# Lin0064 nanobody binder: step-by-step mutation notes

An exposed phenylalanine, held in a strand and reached by several side chains of the binder at once, marks the middle of this site on Lin0064, a protein from Listeria. The binder is a nanobody (VHH), and these notes follow single mutations made to it.

Target, Lin0064 (possibly one domain of it): MLNTVNGELKINDELIVHPEYQFDEFKNTKYYDGQDGIKIIYLEKIQKIDTYHYFVNLFFKEKQLYSVSLINCDQNISESNEIDRKTIHDKILSENGIQNNVSYNWGKIISEYDPRSNISSIDIFYNIR

Starting nanobody: QVQLVETGGGLVQAGGSLRLSCAASGNVGMILVMGWYRQAPGKQRELVAAILVGGRTDYADSVQGRFTISRDNAKNAVYLQMNSLTPEDTAVYFCNAHVLNTDDGIEIDKYWGQGTQVTVSS

Structure prediction before any mutation:
Amino acid sequence: MLNTVNGELKINDELIVHPEYQFDEFKNTKYYDGQDGIKIIYLEKIQKIDTYHYFVNLFFKEKQLYSVSLINCDQNISESNEIDRKTIHDKILSENGIQNNVSYNWGKIISEYDPRSNISSIDIFYNIR
Amino acid sequence: QVQLVETGGGLVQAGGSLRLSCAASGNVGMILVMGWYRQAPGKQRELVAAILVGGRTDYADSVQGRFTISRDNAKNAVYLQMNSLTPEDTAVYFCNAHVLNTDDGIEIDKYWGQGTQVTVSS
């Protein structure tokens, strides 16, 4: 899944992102479909990363990837039970020896619940510049 | 099964505004993306705006700054506020939803509304 030493995330065999990942690299993938200038790219198929399934979003700023959002989809969780997804994300981080909201030299990883949108996600942030 | 129903289309003079609404009904699971596409006569369907489950939005360049998409999660509804309309905005506008399906595998099901006509007169 995520290599915490170097910040590499293997989303699948054809999409491997890393610190300083550029939109030009994304253009070489099968997921490129003319999204030039688009800041948010969501993958239209659920991704299996290790044993878990996620809705995956890529966030670009000035052609550099600055964040990946992973939203676990292994269970169909109702709106009133969104804390269950947060619990799943926390368990996943714990299983991988990842401490929530810890900074690395390449970025950081956060498992968070956003009350404004009522959604939980694992957010991987890359240092830009 | 999910059904999408659009409302709010119609005839408007150039420079005017319209607000489109789309509500999802039926056995609605988790909606990952809702959005609006449009199709003018003789042209391909194109994305206008999308809003993701996390609240982030994306817009076609041609509507940026004039159109605003918003979502009401409690109503499973999406809205498109269209300001400063021009005749080039004339099209059939379609609501779209991407819905998580966990019944057999873990997949995204896509649903389309029947469309609502927007006509902008000069």

Residues are numbered sequentially along each chain as shown, not by an antibody scheme. Everything here is computed: structures come from a prediction model, and each verdict rests on that model's score for the interface, not on a laboratory measurement.

The phenylalanine is target F55. In the starting model, binder L32 and V33 (CDR1), V53 (CDR2) and I108 (CDR3) all packed against it. Around it, target I40, Y42, I46, C73 and I119 gave a largely greasy surface. Binder L52 sat over target I40, Y42 and N57, R56 lay against I40 and F59, and L100 and I106 covered I46 and C73. Charge appeared at the edge, where binder K110 formed a salt bridge with target E44. Each step below changed the running best, meaning the top design up to that point.

Step 1. The mutation was V to I at position 53, in CDR2 of the starting design. Predicted binding was unchanged, and V53 stayed. Valine had packed on target F55 and I119; isoleucine kept I119 but not F55, and neighbouring L52 lost its contact with Y42. The two side chains are similar in shape and both greasy, which may be why the exchange was neutral.

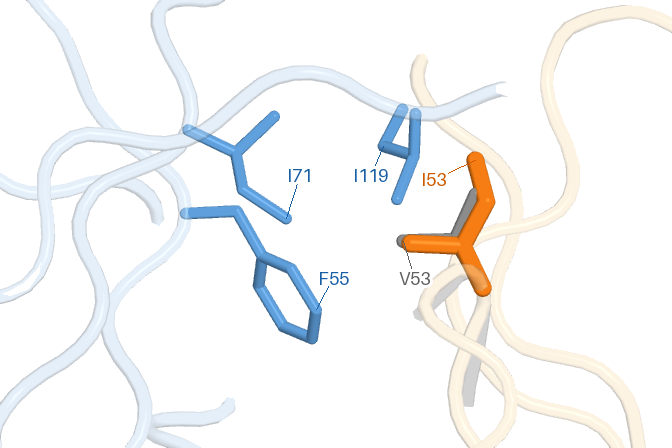
V to I at position 53, with the old side chain in gray, the new one in orange and target residues F55, I71 and I119 in blue. Dashes in these pictures mark polar contacts in a single prediction; some don't hold up in repeat predictions, and the text doesn't count them.

Step 2. The mutation was L to R at position 52, in CDR2. It was far less likely to bind, by the model, so L52 was kept. Leucine had packed on target I40, Y42 and N57, whereas the arginine could not be placed with confidence. A likely reason is that a long, charged side chain is poorly suited to a spot lined mostly by greasy and aromatic residues.

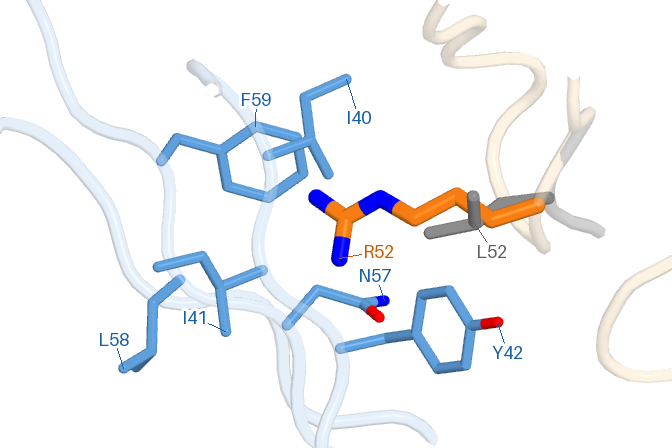
L to R at position 52, laid onto the earlier design's pose, near target residues I40, Y42, N57 and F59.

Step 3. The mutation was I to P at position 108, in CDR3. It was inferior by the score, and the running best did not change. Isoleucine had reached target E44, K45, I46 and F55; proline touched only I46. Nearby, binder I106 lost its contacts with I46 and C73, although H98 gained packing on E44 and T102 gained a hydrogen bond with N76. Proline is rigid and may have disturbed the loop, an inference that fits the losses at I106.

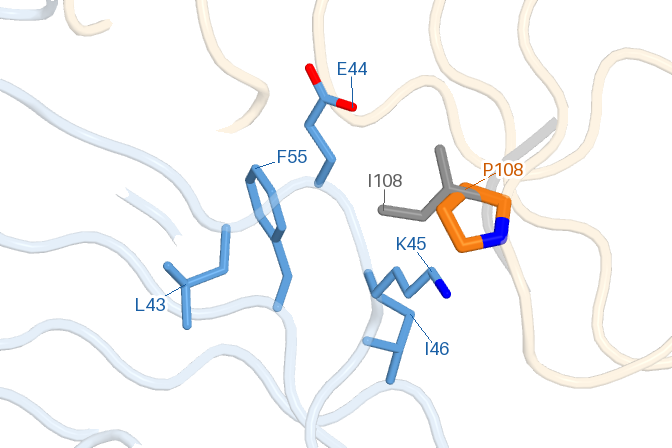
I to P at position 108, near target residues E44, K45, I46 and F55.

Step 4. The mutation was T to E at position 57, in CDR2. It scored level with the running best, which was left as it was. Both threonine and glutamate only grazed target I40. With so little contact on either side of the change, a new negative charge there probably had little to act on.

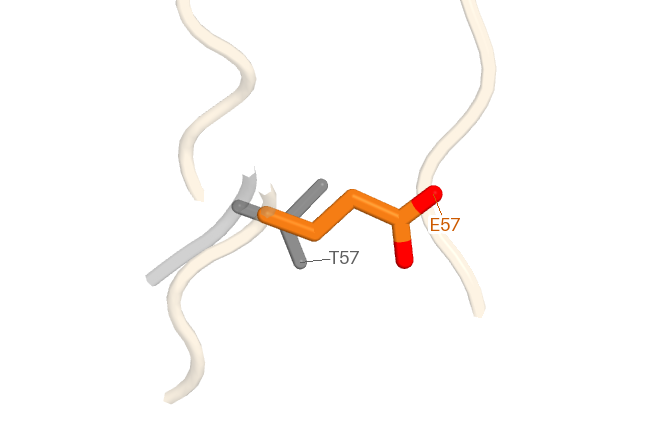
T to E at position 57, where no target residue lies close enough to be drawn.

Step 5. The mutation was L to F at position 32, in CDR1. Predicted affinity fell sharply, and L32 was retained. Phenylalanine actually touched more of the target, adding I46 and C73 to the F55 contact that leucine already had. Meanwhile L52 lost Y42, V53 lost F55 and I106 lost C73. The bulkier ring may have crowded its neighbours, so its own extra contacts did not pay.

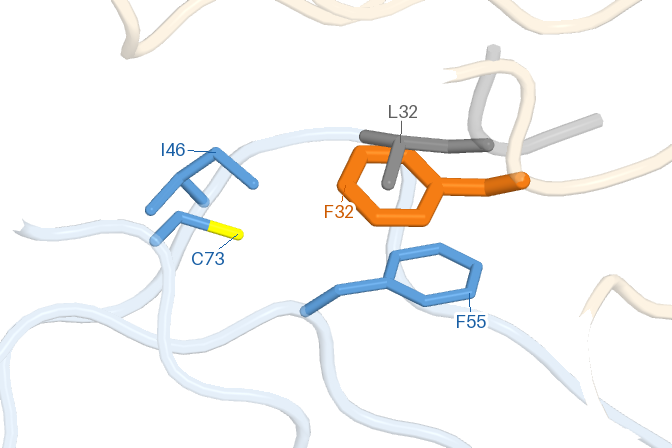
L to F at position 32, near target residues I46, F55 and C73.

Step 6. The mutation was R to Q at position 56, in CDR2. It was superior by the score, and Q56 was carried forward in the new running best. Arginine had packed on target I40 and F59, and glutamine was modelled against F59 alone. The gain therefore did not come from added contact. Losing a positive charge beside greasy residues is one plausible reason.

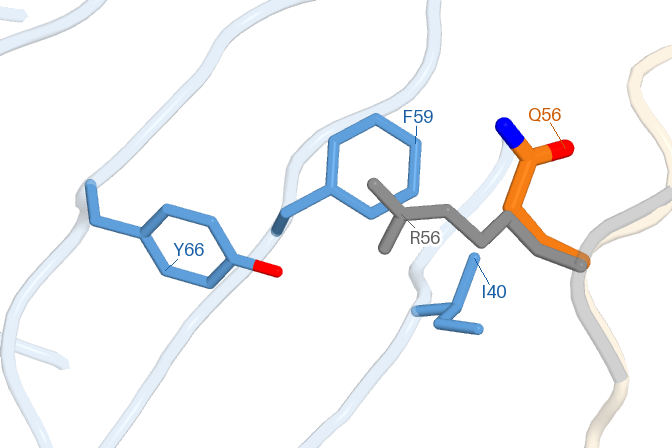
R to Q at position 56, near target residues I40, F59 and Y66.

Step 7. The mutation was E to T at position 107, in CDR3. It scored far below the running best, so E107 remained. Glutamate had made only slight contact with target I46, and threonine made no steady contact at all. The larger changes were at neighbours: V33 lost F55, and I106 lost both I46 and C73. Why so modest a contact should matter this much is not clear from the model.

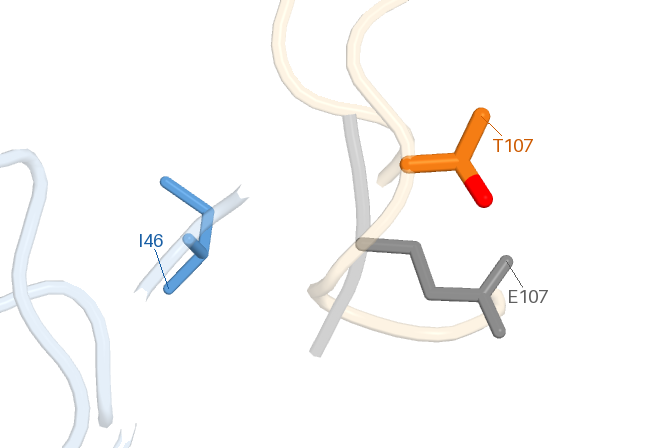
E to T at position 107, near target residue I46.

Step 8. The mutation was D to N at position 58, in CDR2. Predicted binding was improved, and N58 joined Q56 in the running best. Aspartate had only brushed target K39 and I40. Asparagine packed on I38 and I40, and its side chain formed a hydrogen bond to the backbone of I40, while L52 gave up its own contact with I40. A neutral, polar side chain probably suits this strand edge better than a charged one.

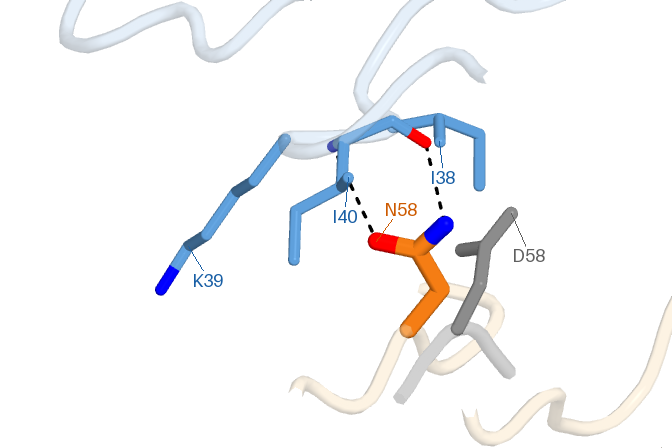
D to N at position 58, near target residues I38, K39 and I40.

Step 9. The mutation was E to T at position 107, tried again now that Q56 and N58 were in place. By the model it was once more far less likely to bind, and E107 stayed. Threonine again had no steady partner on the target. V33 lost F55 and I106 lost I46, as before; the backbone of G54 also lost a hydrogen bond to S117, while N73 gained one to the backbone of S117. The contacts still do not fully explain the size of the drop, but it held in both backgrounds.

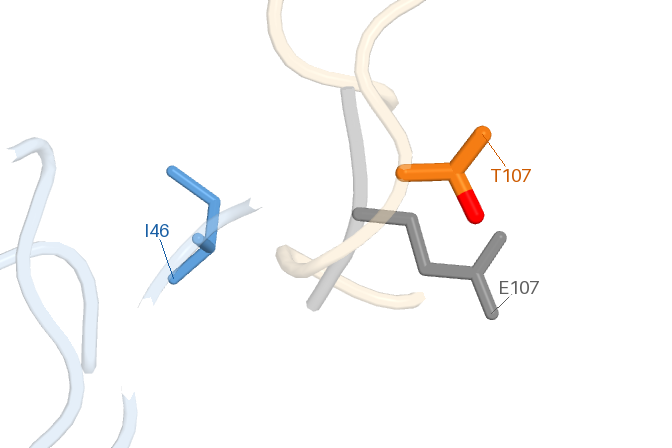
E to T at position 107 in the later design, near target residue I46.

Step 10. The mutation was V to L at position 53, in CDR2. Predicted affinity fell by a large margin, and V53 was kept. Leucine packed on target I71 and I119 but not on F55, and I108 lost its F55 contact too. Losing F55 at position 53 cannot be the whole story, because isoleucine lost it as well without harm. Leucine's different branching may fit less well here.

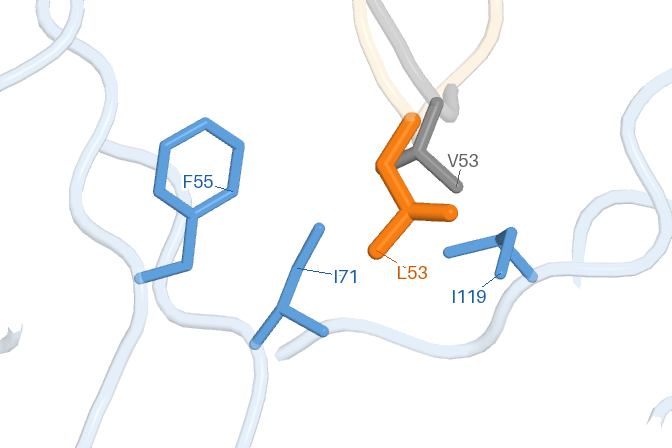
V to L at position 53, near target residues F55, I71 and I119.

Step 11. The mutation was N to Y at position 58, in CDR2. It was far inferior by the score, and N58 held its place. Tyrosine kept packing on target I38 but lost both the packing on I40 and the hydrogen bond to its backbone. The whole pose shifted, with V33 losing F55, L52 losing N57 and I106 losing C73. The much larger side chain probably could not be accommodated without that movement.

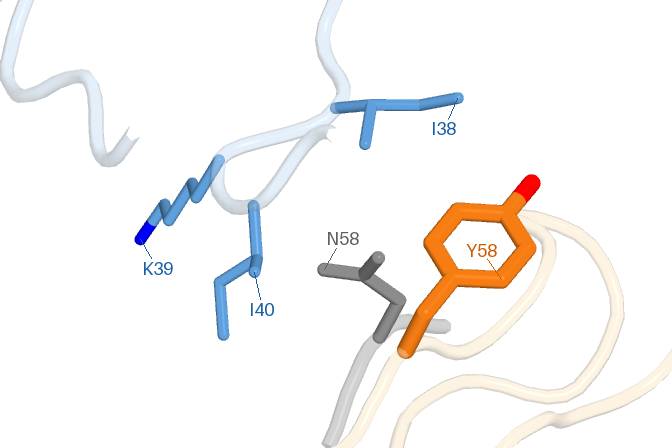
N to Y at position 58, near target residues I38, K39 and I40.

Step 12. The mutation was I to V at position 108, in CDR3. It made no real difference to the score, and I108 was left in place. Isoleucine had packed on target E44, K45, I46 and F55, and valine kept only I46. Proline had also kept only I46 yet did worse, so the number of contacts does not decide this position. Valine, like isoleucine, is greasy and lacks proline's rigidity, which may be the difference.

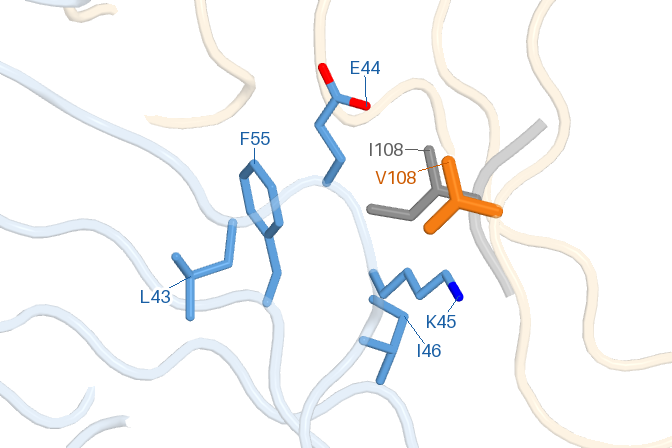
I to V at position 108, near target residues E44, K45, I46 and F55.

Step 13. The mutation was H to L at position 98, in CDR3. It scored above the running best and replaced it, so L98 was carried forward with Q56 and N58. Histidine had packed on target Y42; leucine packed on Y42 and also on E44, while K110 lost some packing against E44. A greasier side chain against the tyrosine ring is a reasonable explanation for the gain.

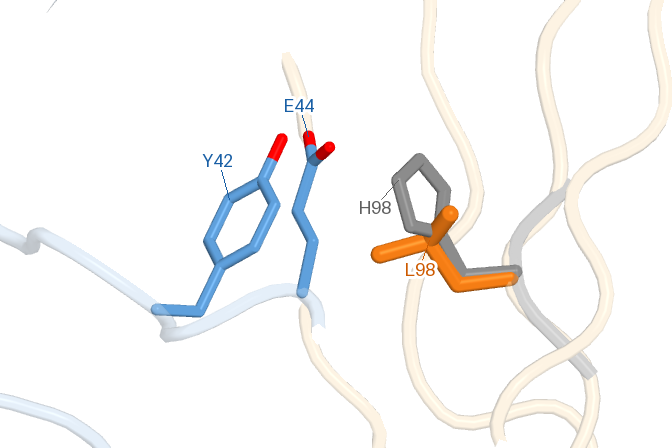
H to L at position 98, near target residues Y42 and E44.

Step 14. The mutation was L to I at position 32, in CDR1. Predicted binding was reduced, and L32 stayed. Both side chains packed on target F55, so the contacts do not explain the loss. The two are the same size but branch differently, which suggests that shape matters here.

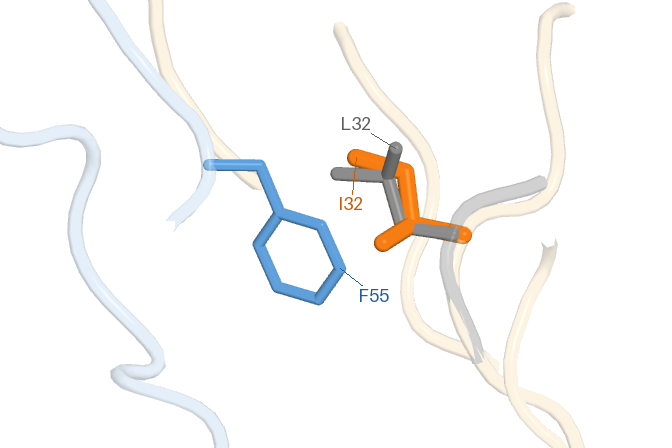
L to I at position 32, near target residue F55.

Step 15. The mutation was I to V at position 106, in CDR3. Predicted affinity neither rose nor fell appreciably, and I106 was kept. Isoleucine had packed on target I46, H53, C73 and D74; valine held all but D74. The slightly smaller side chain probably preserved most of the greasy contact.

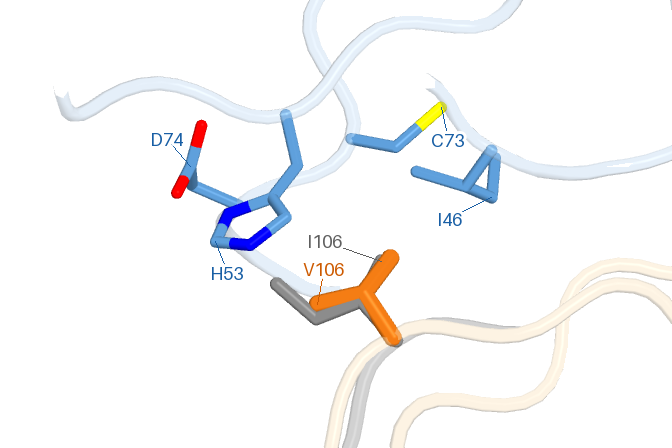
I to V at position 106, near target residues I46, H53, C73 and D74.

Step 16. The mutation was G to D at position 54, in CDR2. The score was much the same, and G54 remained. Glycine had lightly touched target D114, S117 and I119, and aspartate lightly touched S117 and I119. Contact was slight in both cases, so the added charge probably met little of the target.

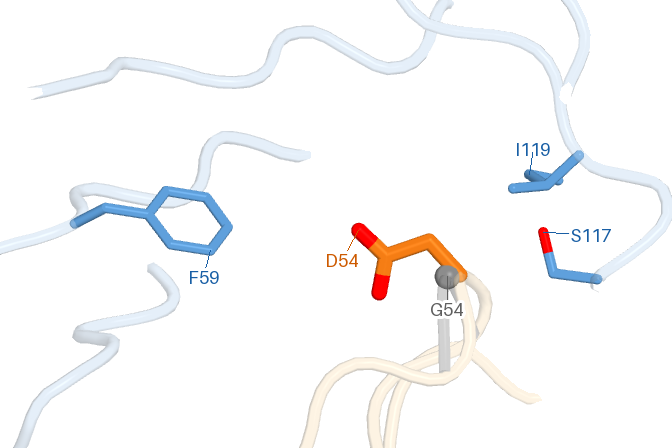
G to D at position 54, near target residues F59, S117 and I119.

The overall best was the design from step 13, carrying Q56, N58 and L98. It was far superior to the starting design by the score, and its predicted interface was confident.

Final nanobody: QVQLVETGGGLVQAGGSLRLSCAASGNVGMILVMGWYRQAPGKQRELVAAILVGGQTNYADSVQGRFTISRDNAKNAVYLQMNSLTPEDTAVYFCNALVLNTDDGIEIDKYWGQGTQVTVSS

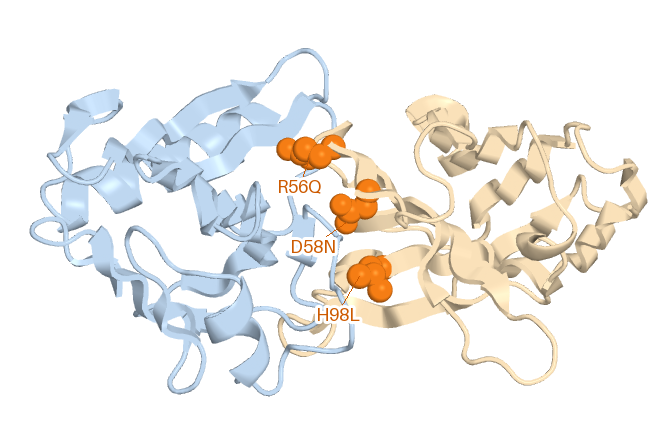
The whole final complex, with the target in pale blue, the binder in pale orange and the three side chains that differ from the start, at positions 56, 58 and 98, as orange spheres.

What this target wants from a binder, as far as the predictions go, is a greasy core with selected polar contacts around it. They favor leucine at position 32 against target F55, since both a larger ring and a differently branched side chain did worse. They favor leucine over arginine at 52, facing Y42 and N57, and valine or isoleucine rather than leucine at 53, beside I119. In CDR3, leucine is preferred to histidine at 98, against Y42 and E44. Isoleucine or valine serves at 106, over I46, H53 and C73, and at 108, over I46, where proline is best avoided.

At the edge of CDR2, the predictions favor neutral polar side chains: glutamine over arginine at 56, near I40 and F59, and asparagine at 58, bonded to the backbone of I40, over aspartate or bulky tyrosine. Glutamate at 107 is worth keeping, though the reason is unresolved. Positions 54 and 57 tolerated a negative charge and offered no gain from it. M30 on target R85, V33 on Y42 and F55, L100 on I46 and C73, and the K110 salt bridge with E44 all persist in the final model, but none was mutated, so their importance remains an expectation.